# Side-chain substitutions in a minibinder against a DUF3846 domain-containing protein

The surface covered by the binder on its target, a DUF3846 domain-containing protein from Eubacteriales, is a largely nonpolar stretch of helices and loops, bordered by charged residues and a short piece of strand. All structures and effects described here are computed predictions, with no binding measurements behind them.

Target sequence: MKTIKITADNLLSVIDINLNDYREVQKALDCDFFESVKTEKMFRYFGEPMMIFVDESGLIKGLPVNAVGSVLYGTPEHGYPICGDIIFAVPVREYTEAPDDVEKMKAKMLKDFDFLMEVQE

Starting binder sequence: MRISEMTEEELKEEIEEAEKEKEEVYYENGFYSDVEVSDKAKMKYEGLIFYKMALEQELLFRQ

Co-folded model of the target and the binder:
């Protein structure tokens, strides 16, 4: 399945990953443990249920701030920035799915964050 | 240019540019007033804050 990864270095890429295999997510984030984060702001931004996977210890490890993740999370309302790389995923009951239209989602984010984002070609 | 690929001088220049752009967004969109600011402007302002933070973090890390 395909989704979007955004590095803390502001590089957007489309990745092929099994979002239901935690080992693949750990490898893609280069972490021991990851957490899922879902906020009302992300729902409003995407117009559909959306969450991010991120290193659960990223802040304590001193990983770089993820500007896109912190904006979408709503850090001013929730206290702490998102740190490290992020992967988008769709929560569906007891499963995780990929976004339905990755290219539409990519285009939206590249337009809205054009002042800071790079794309892997 | 990716943050990791910037030289120390490029980081300093980009920090200055990010601060300048952040201030421009603030004043051009009336953040100082009671006028309602658009979601687009708020998102850009917040994005520049966190982008500048990431640049400063990288510069500090290299020292």
């Amino acid at each position: 399945m395909k989704t979007i990864k955004i590095t803390a270095d502001n590089l957007l890429s489309v990745i092929d990953i099994n979002l239901n295999d935690y080992r693949e997510v750990q490898k893609a984030l280069d972490c021991d443990f990851f957490e899922s984060v879902k906020t009302e702001k992300m729902f409003r931004y995407f117009g559909e249920p959306m969450m991010i996977f991120v290193d659960e210890s990223g802040l304590i490890k001193g990983l770089p701030v993820n500007a896109v993740g912190s904006v979408l999370y709503g850090t001013p309302e929730h206290g702490y920035p998102i740190c490290g790389d992020i992967i988008f995923a769709v929560p569906v009951r007891e499963y995780t799915e990929a976004p339905d239209d990755v290219e539409k989602m990519k285009a939206k984010m590249l337009k809205d964050f054009d002042f800071l984002m790079e794309v892997q070609e | 240019m990716r943050i990791s690929e910037m030289t120390e001088e490029e980081l300093k220049e980009e920090i200055e540019e990010a601060e300048k752009e952040k201030e421009e967004v603030y004043y051009e969109n009336g953040f100082y007033s009671d006028v309602e600011v658009s979601d687009k402007a708020k998102m850009k302002y917040e994005g520049l804050i966190f982008y500048k933070m990431a640049l400063e973090q990288e510069l500090l890390f290299r020292q």

The binder has 63 residues. Its N-terminal loop lies against target D9 and L11. Its second helix runs from target K41, Y45 and F115, across A67, S70 and V71, to the loop containing L63 and V65. Each trial is built on, and compared with, the best design so far, called the incumbent. Substitutions always refer to the binder.

## 1. R2Q, S4T and K44R

This variant is predicted to be affinity-lowering. In the binder's loop, Q2 still packs against target D9 and L11 but lacks arginine's salt bridge to D9, while T4 loses serine's backbone hydrogen bond to the same aspartate. On the second helix, position 44 trades packing on target F115 for a salt bridge with target D114. The cost cannot be assigned to any single substitution.

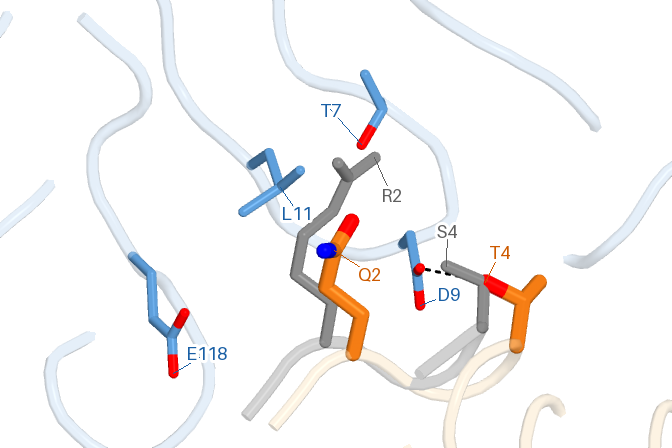
R2Q and S4T beside target D9 and L11, with old side chains in gray, new ones in orange and target residues in blue. Each close-up shows one of several predicted models, with close polar atoms joined by dashes; the description keeps to bonds found in a majority of the models.

## 2. F50H

What F50H does, in the model, is reduce binding sharply. Binder F50, on the second helix, lies against target V65, A67, S70, V71 and T75; with histidine, no reliable complex is obtained. A smaller, more polar ring probably suits this mostly nonpolar patch poorly.

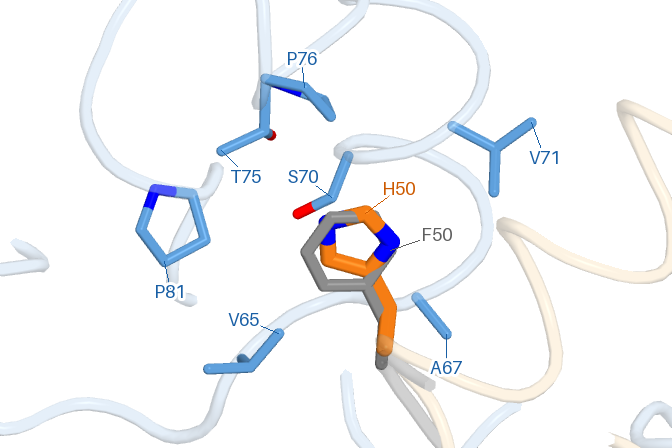
F50H with target V65, A67, S70, V71 and T75.

## 3. R2I

In silico, R2I should lower affinity for the target. Isoleucine preserves the packing on target D9 and L11 but offers the carboxylate no polar partner, a plausible source of the loss. Farther away, binder K44 and L48 leave target F115 as binder Y51 meets it.

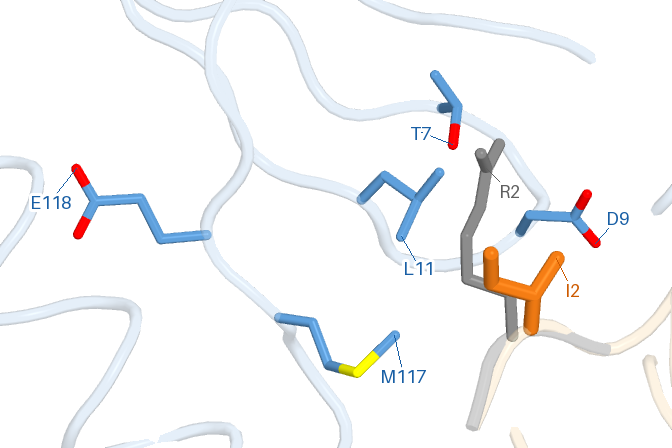
R2I beside target D9 and L11.

## 4. E21D, K44L and E46R

Together, these substitutions are expected to disfavor complex formation. Position 21, on the first helix, scarcely reaches the target, and binder L44 packs on target F115 as lysine did. Binder R46 gains a hydrogen bond to the backbone of target T75, but replaces a salt bridge to target K41 with a pairing of positive charges. That repulsion is a likely contributor, though it is not isolated.

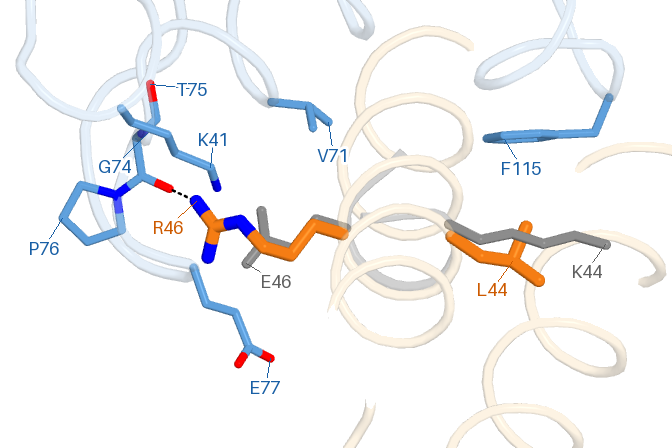
E46R and K44L with target K41, T75 and F115.

## 5. R2F

With R2F, the binder's predicted hold on the target loosens greatly. Phenylalanine cannot reproduce arginine's polar contact with target D9. The model finds no convincing placement for the complex, so contacts cannot explain why the penalty exceeds isoleucine's.

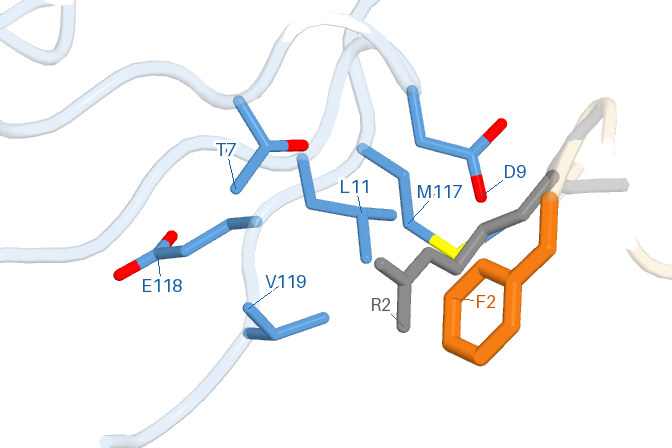
R2F near target D9 and L11.

## 6. F50V

Given F50V, computed binding drops. Valine touches target A67, S70 and P76 but no longer reaches V65, V71 or T75. Nonpolar character alone thus seems insufficient: the patch appears to need the breadth of a large ring.

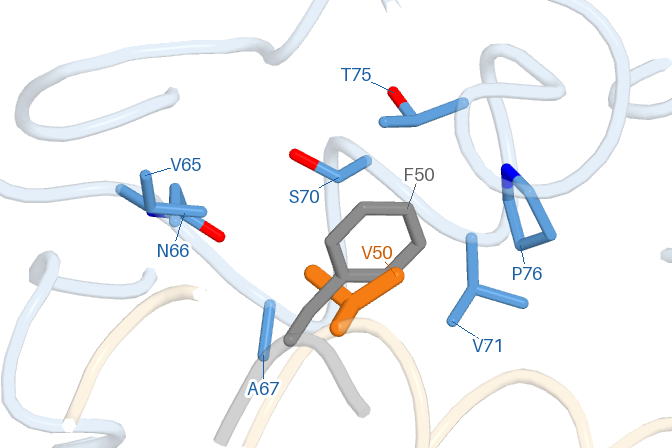
F50V with target A67, S70, V71 and P76.

## 7. I3Q, E46R and Y51A

This variant is predicted to be strongly affinity-lowering. In the incumbent, binder I3 makes a backbone hydrogen bond to target D9, binder E46 pairs with target K41, and binder Y51 rests on target L116. The variant yields no dependable structure of the complex, and the responsibility cannot be divided.

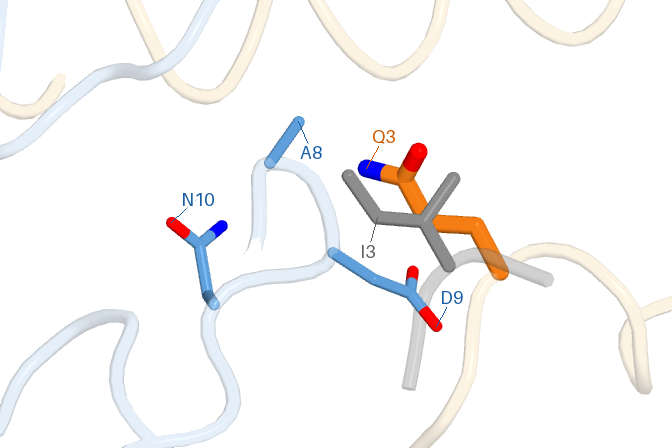
I3Q near target A8, D9 and N10, with the variant superimposed on the earlier design's pose.

## 8. R2E

The modelled effect of R2E is to reduce binding. Glutamate keeps the packing on target D9 and L11, but puts a negative charge beside the aspartate that arginine had paired with. Repulsion in place of attraction is a reasonable explanation.

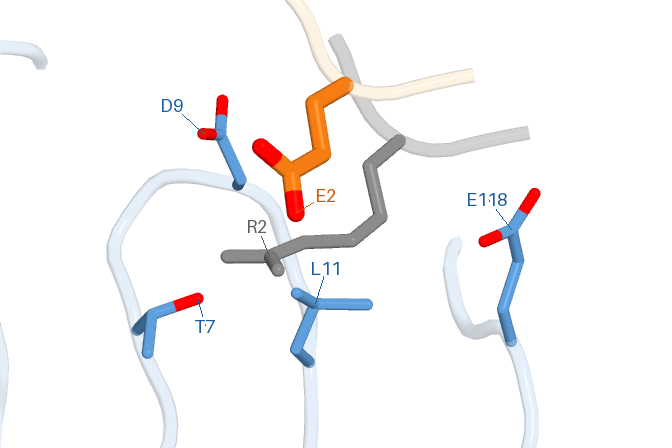
R2E beside target D9 and L11.

## 9. K42I and M43I

In silico, this pair should raise affinity, and the variant becomes the incumbent. Position 42 of the second helix has no lasting target contact before or after. Binder I43 retains methionine's packing on target Y45, D112 and F113 but gives up target V71, which binder E46 now touches. A compact, less flexible side chain may fit well between these aromatic residues, although an indirect effect of I42 cannot be excluded.

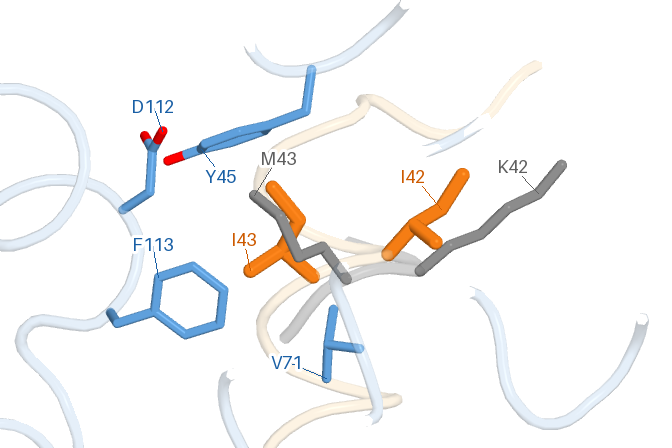
M43I and K42I with target Y45, V71, D112 and F113.

## 10. R2Y

R2Y is expected to disfavor complex formation. In the new incumbent, binder R2 packs on target D9 and L11 without a steady salt bridge, and tyrosine packs on the same residues. The contacts therefore leave the decline unexplained.

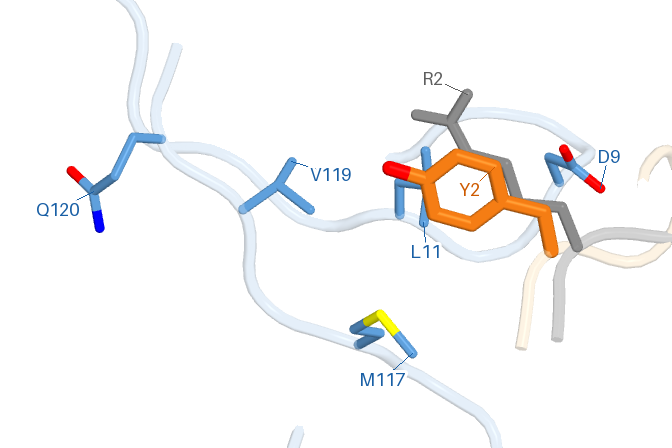
R2Y beside target D9 and L11.

## 11. M1Y and F50H

With these substitutions, the predicted hold loosens greatly. Binder M1 only grazed target E118, whereas Y1 hydrogen-bonds to target N10 and L116 and packs on the latter. Binder H50 loses target P76 but otherwise sits much as phenylalanine did. Since F50H was very costly alone, it is the likelier cause, and the new terminal contacts do not rescue it.

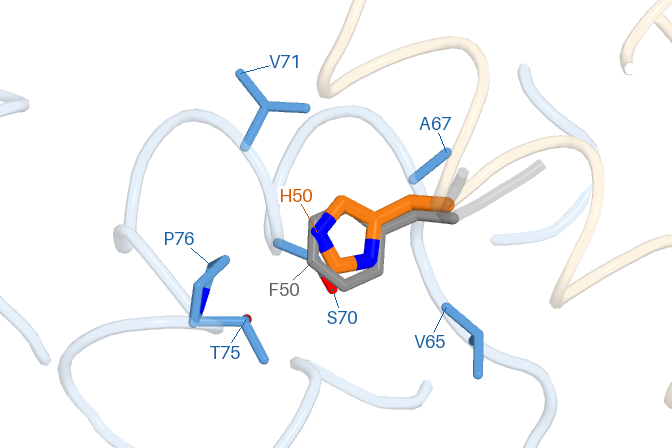
F50H with target A67, S70, V71, T75 and P76.

## 12. E46L

Given E46L, computed binding drops. Glutamate forms a salt bridge with target K41 and packs on target V71; leucine merely brushes target V71 and P76. This isolated change suggests that the binder benefits from an acid opposite the lysine, consistent with the earlier variants carrying E46R.

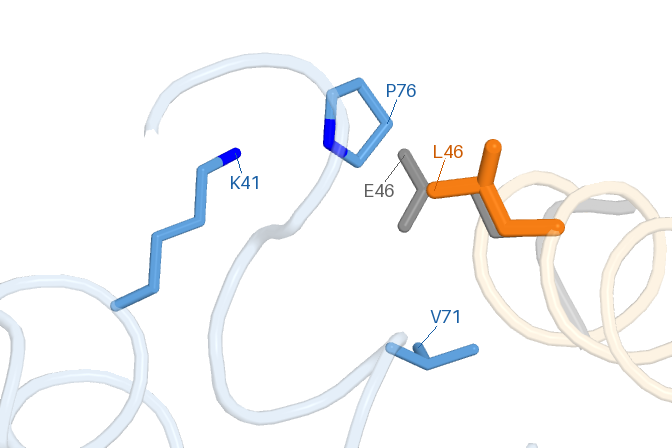
E46L with target K41, V71 and P76.

## 13. G47T and Y51Q

This variant is predicted to be strongly affinity-lowering. Binder G47 and Y51, a turn apart on the second helix, touch the target only lightly. T47 now packs on target F113, F115 and L116, and Q51 hydrogen-bonds to target N10, but binder S4 loses its hydrogen bonds to target D9. Added bulk where glycine allowed close approach may shift the binder, though the loss of the tyrosine could also matter.

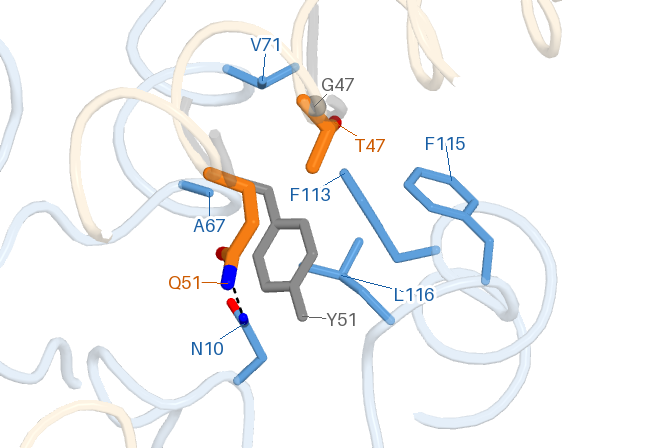
G47T and Y51Q with target N10, F113, F115 and L116.

## 14. R2W

The modelled effect of R2W is to reduce binding. Tryptophan keeps target L11 and reaches target V119, but leaves D9. As with the other aromatic replacements here, extra ring surface seems a poor exchange for a flexible polar side chain beside the aspartate.

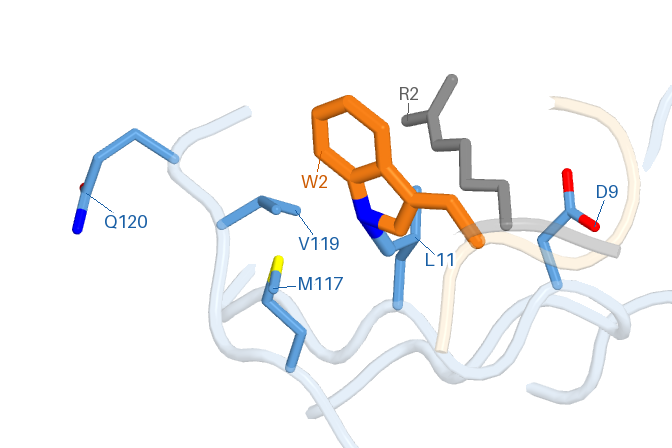
R2W with target D9, L11 and V119.

## 15. I3V, L48M and Q57E

In silico, this combination should lower affinity substantially. Binder V3 keeps the backbone hydrogen bond to target D9, and binder M48 keeps the packing on target F115. Binder E57 still bonds to the backbone of target V65 but loses glutamine's bond to the L63 backbone and its packing on P64. An amide can donate a hydrogen bond to a backbone carbonyl and a carboxylate cannot, which makes Q57E a plausible but unproven cause.

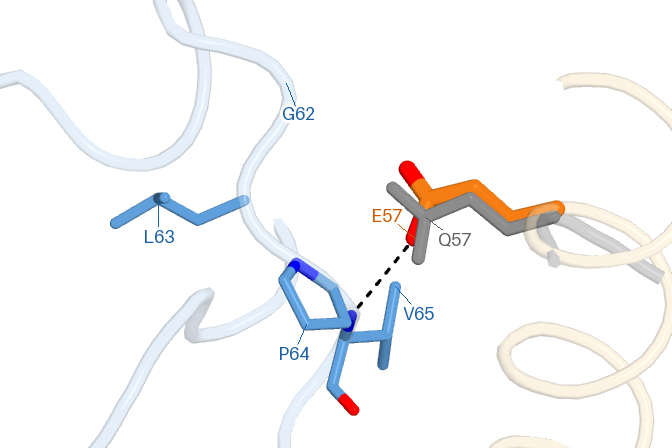
Q57E beside target L63, P64 and V65.

## 16. K44R, F50Y and F61K

These substitutions are expected to favor complex formation, and all are carried into the new incumbent. Binder R44 adds a salt bridge with target D114 while still packing on F115. Binder Y50 keeps a broad ring on the central patch, extends to target V65 and P81, and hydrogen-bonds to the backbone of T75. Binder K61 bonds to the backbone of target G62, where phenylalanine had no stable contact. Each adds a polar interaction, but their separate contributions are unknown.

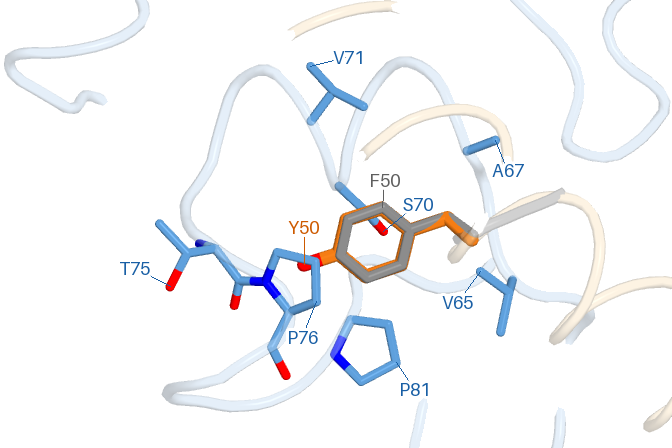
F50Y with target V65, A67, S70, V71, T75, P76 and P81.

## 17. S4T and E56Q

With this pair, the predicted hold is essentially unchanged, and the incumbent stays. Binder T4 retains a hydroxyl able to bond to target D9, although the backbone hydrogen bond is lost. Position 56 does not engage the target as either acid or amide.

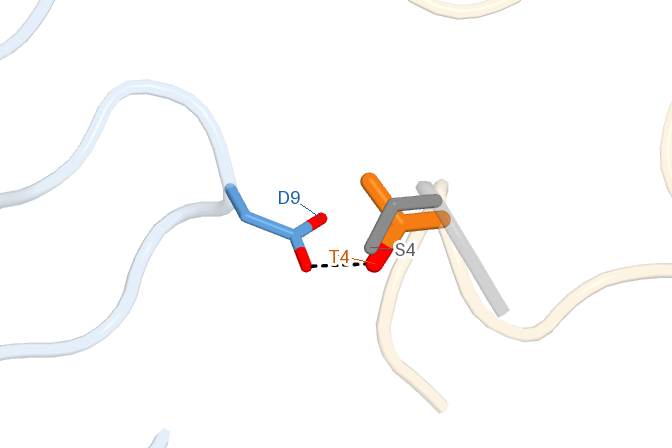
S4T beside target D9.

## 18. R2Q

Given R2Q, computed binding rises, and the variant becomes the incumbent. Glutamine replaces the salt bridge to target D9 with a hydrogen bond and restores packing on target L11. Elsewhere, binder D39 gains a salt bridge with target R44, while binder R44 and L48 leave target F115.

Position 2 thus appears to need a polar partner for the aspartate, not necessarily a positive charge. In trial 1, on another background and with other substitutions, Q2 made no such hydrogen bond, so its benefit may depend on context.

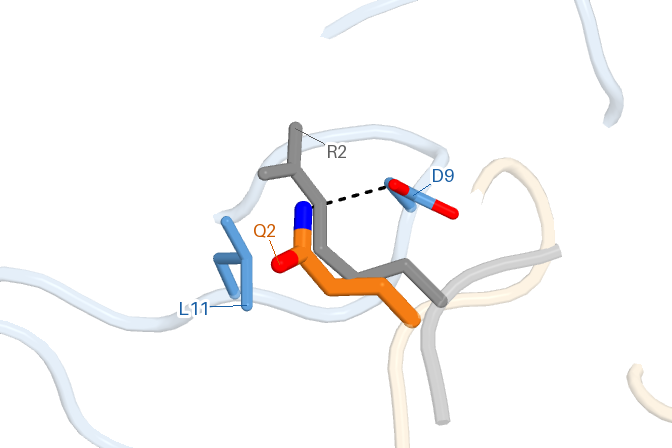
R2Q beside target D9 and L11.

## 19. I3F, K40G and K61R

This variant is predicted to be strongly affinity-lowering. Binder F3 packs on target D9, but the hydrogen bonds from binder positions 2, 3 and 4 to that residue vanish. G40 removes a positive charge near target K111 but may destabilize the second helix, and R61 loses lysine's bond to target G62. Disruption of the N-terminal loop is a plausible cause, though no substitution is isolated.

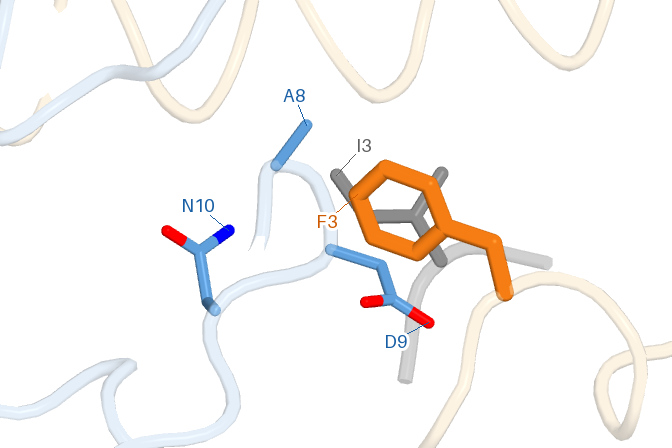
I3F near target A8, D9 and N10.

## What the target asks of a binder

The best design is that of trial 18, which carries R2Q, K42I, M43I, K44R, F50Y and F61K. Its interface is modelled with confidence, and it is predicted to bind far better than the starting design.

Final binder sequence: MQISEMTEEELKEEIEEAEKEKEEVYYENGFYSDVEVSDKAIIRYEGLIYYKMALEQELLKRQ

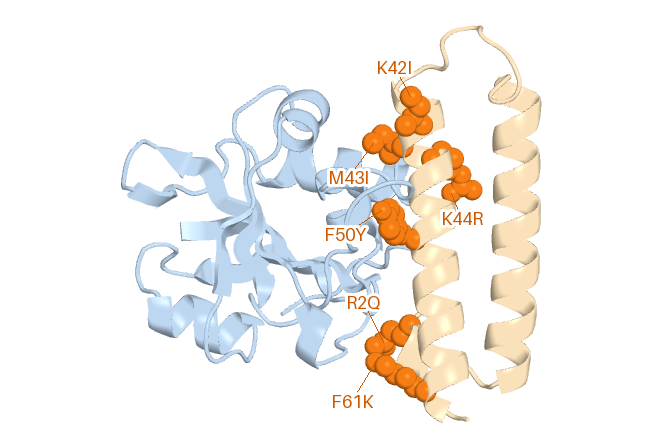
The final complex, with the target in pale blue, the binder in pale orange and side chains that differ from the start as orange spheres.

The predictions favor a large aromatic ring at binder position 50, over target A67, S70 and V71, with tyrosine also able to bond to the T75 backbone. They favor an N-terminal loop that hydrogen-bonds to target D9, using glutamine at position 2, the backbone at position 3 and a small hydroxyl side chain at position 4. An acid at position 46 is preferred opposite target K41.

Support is less direct, coming only from combined substitutions, for isoleucine at 43 against target Y45 and F113, arginine at 44 beside target D114, and glutamine at 57 and lysine at 61 along the backbone of target G62 to V65.

The predictions argue against histidine or valine at 50, acidic, aromatic or purely nonpolar residues at 2, and removal of the acid at 46. More tentatively, they disfavor added bulk at 47, replacement of I3 or Y51, and an acid at 57.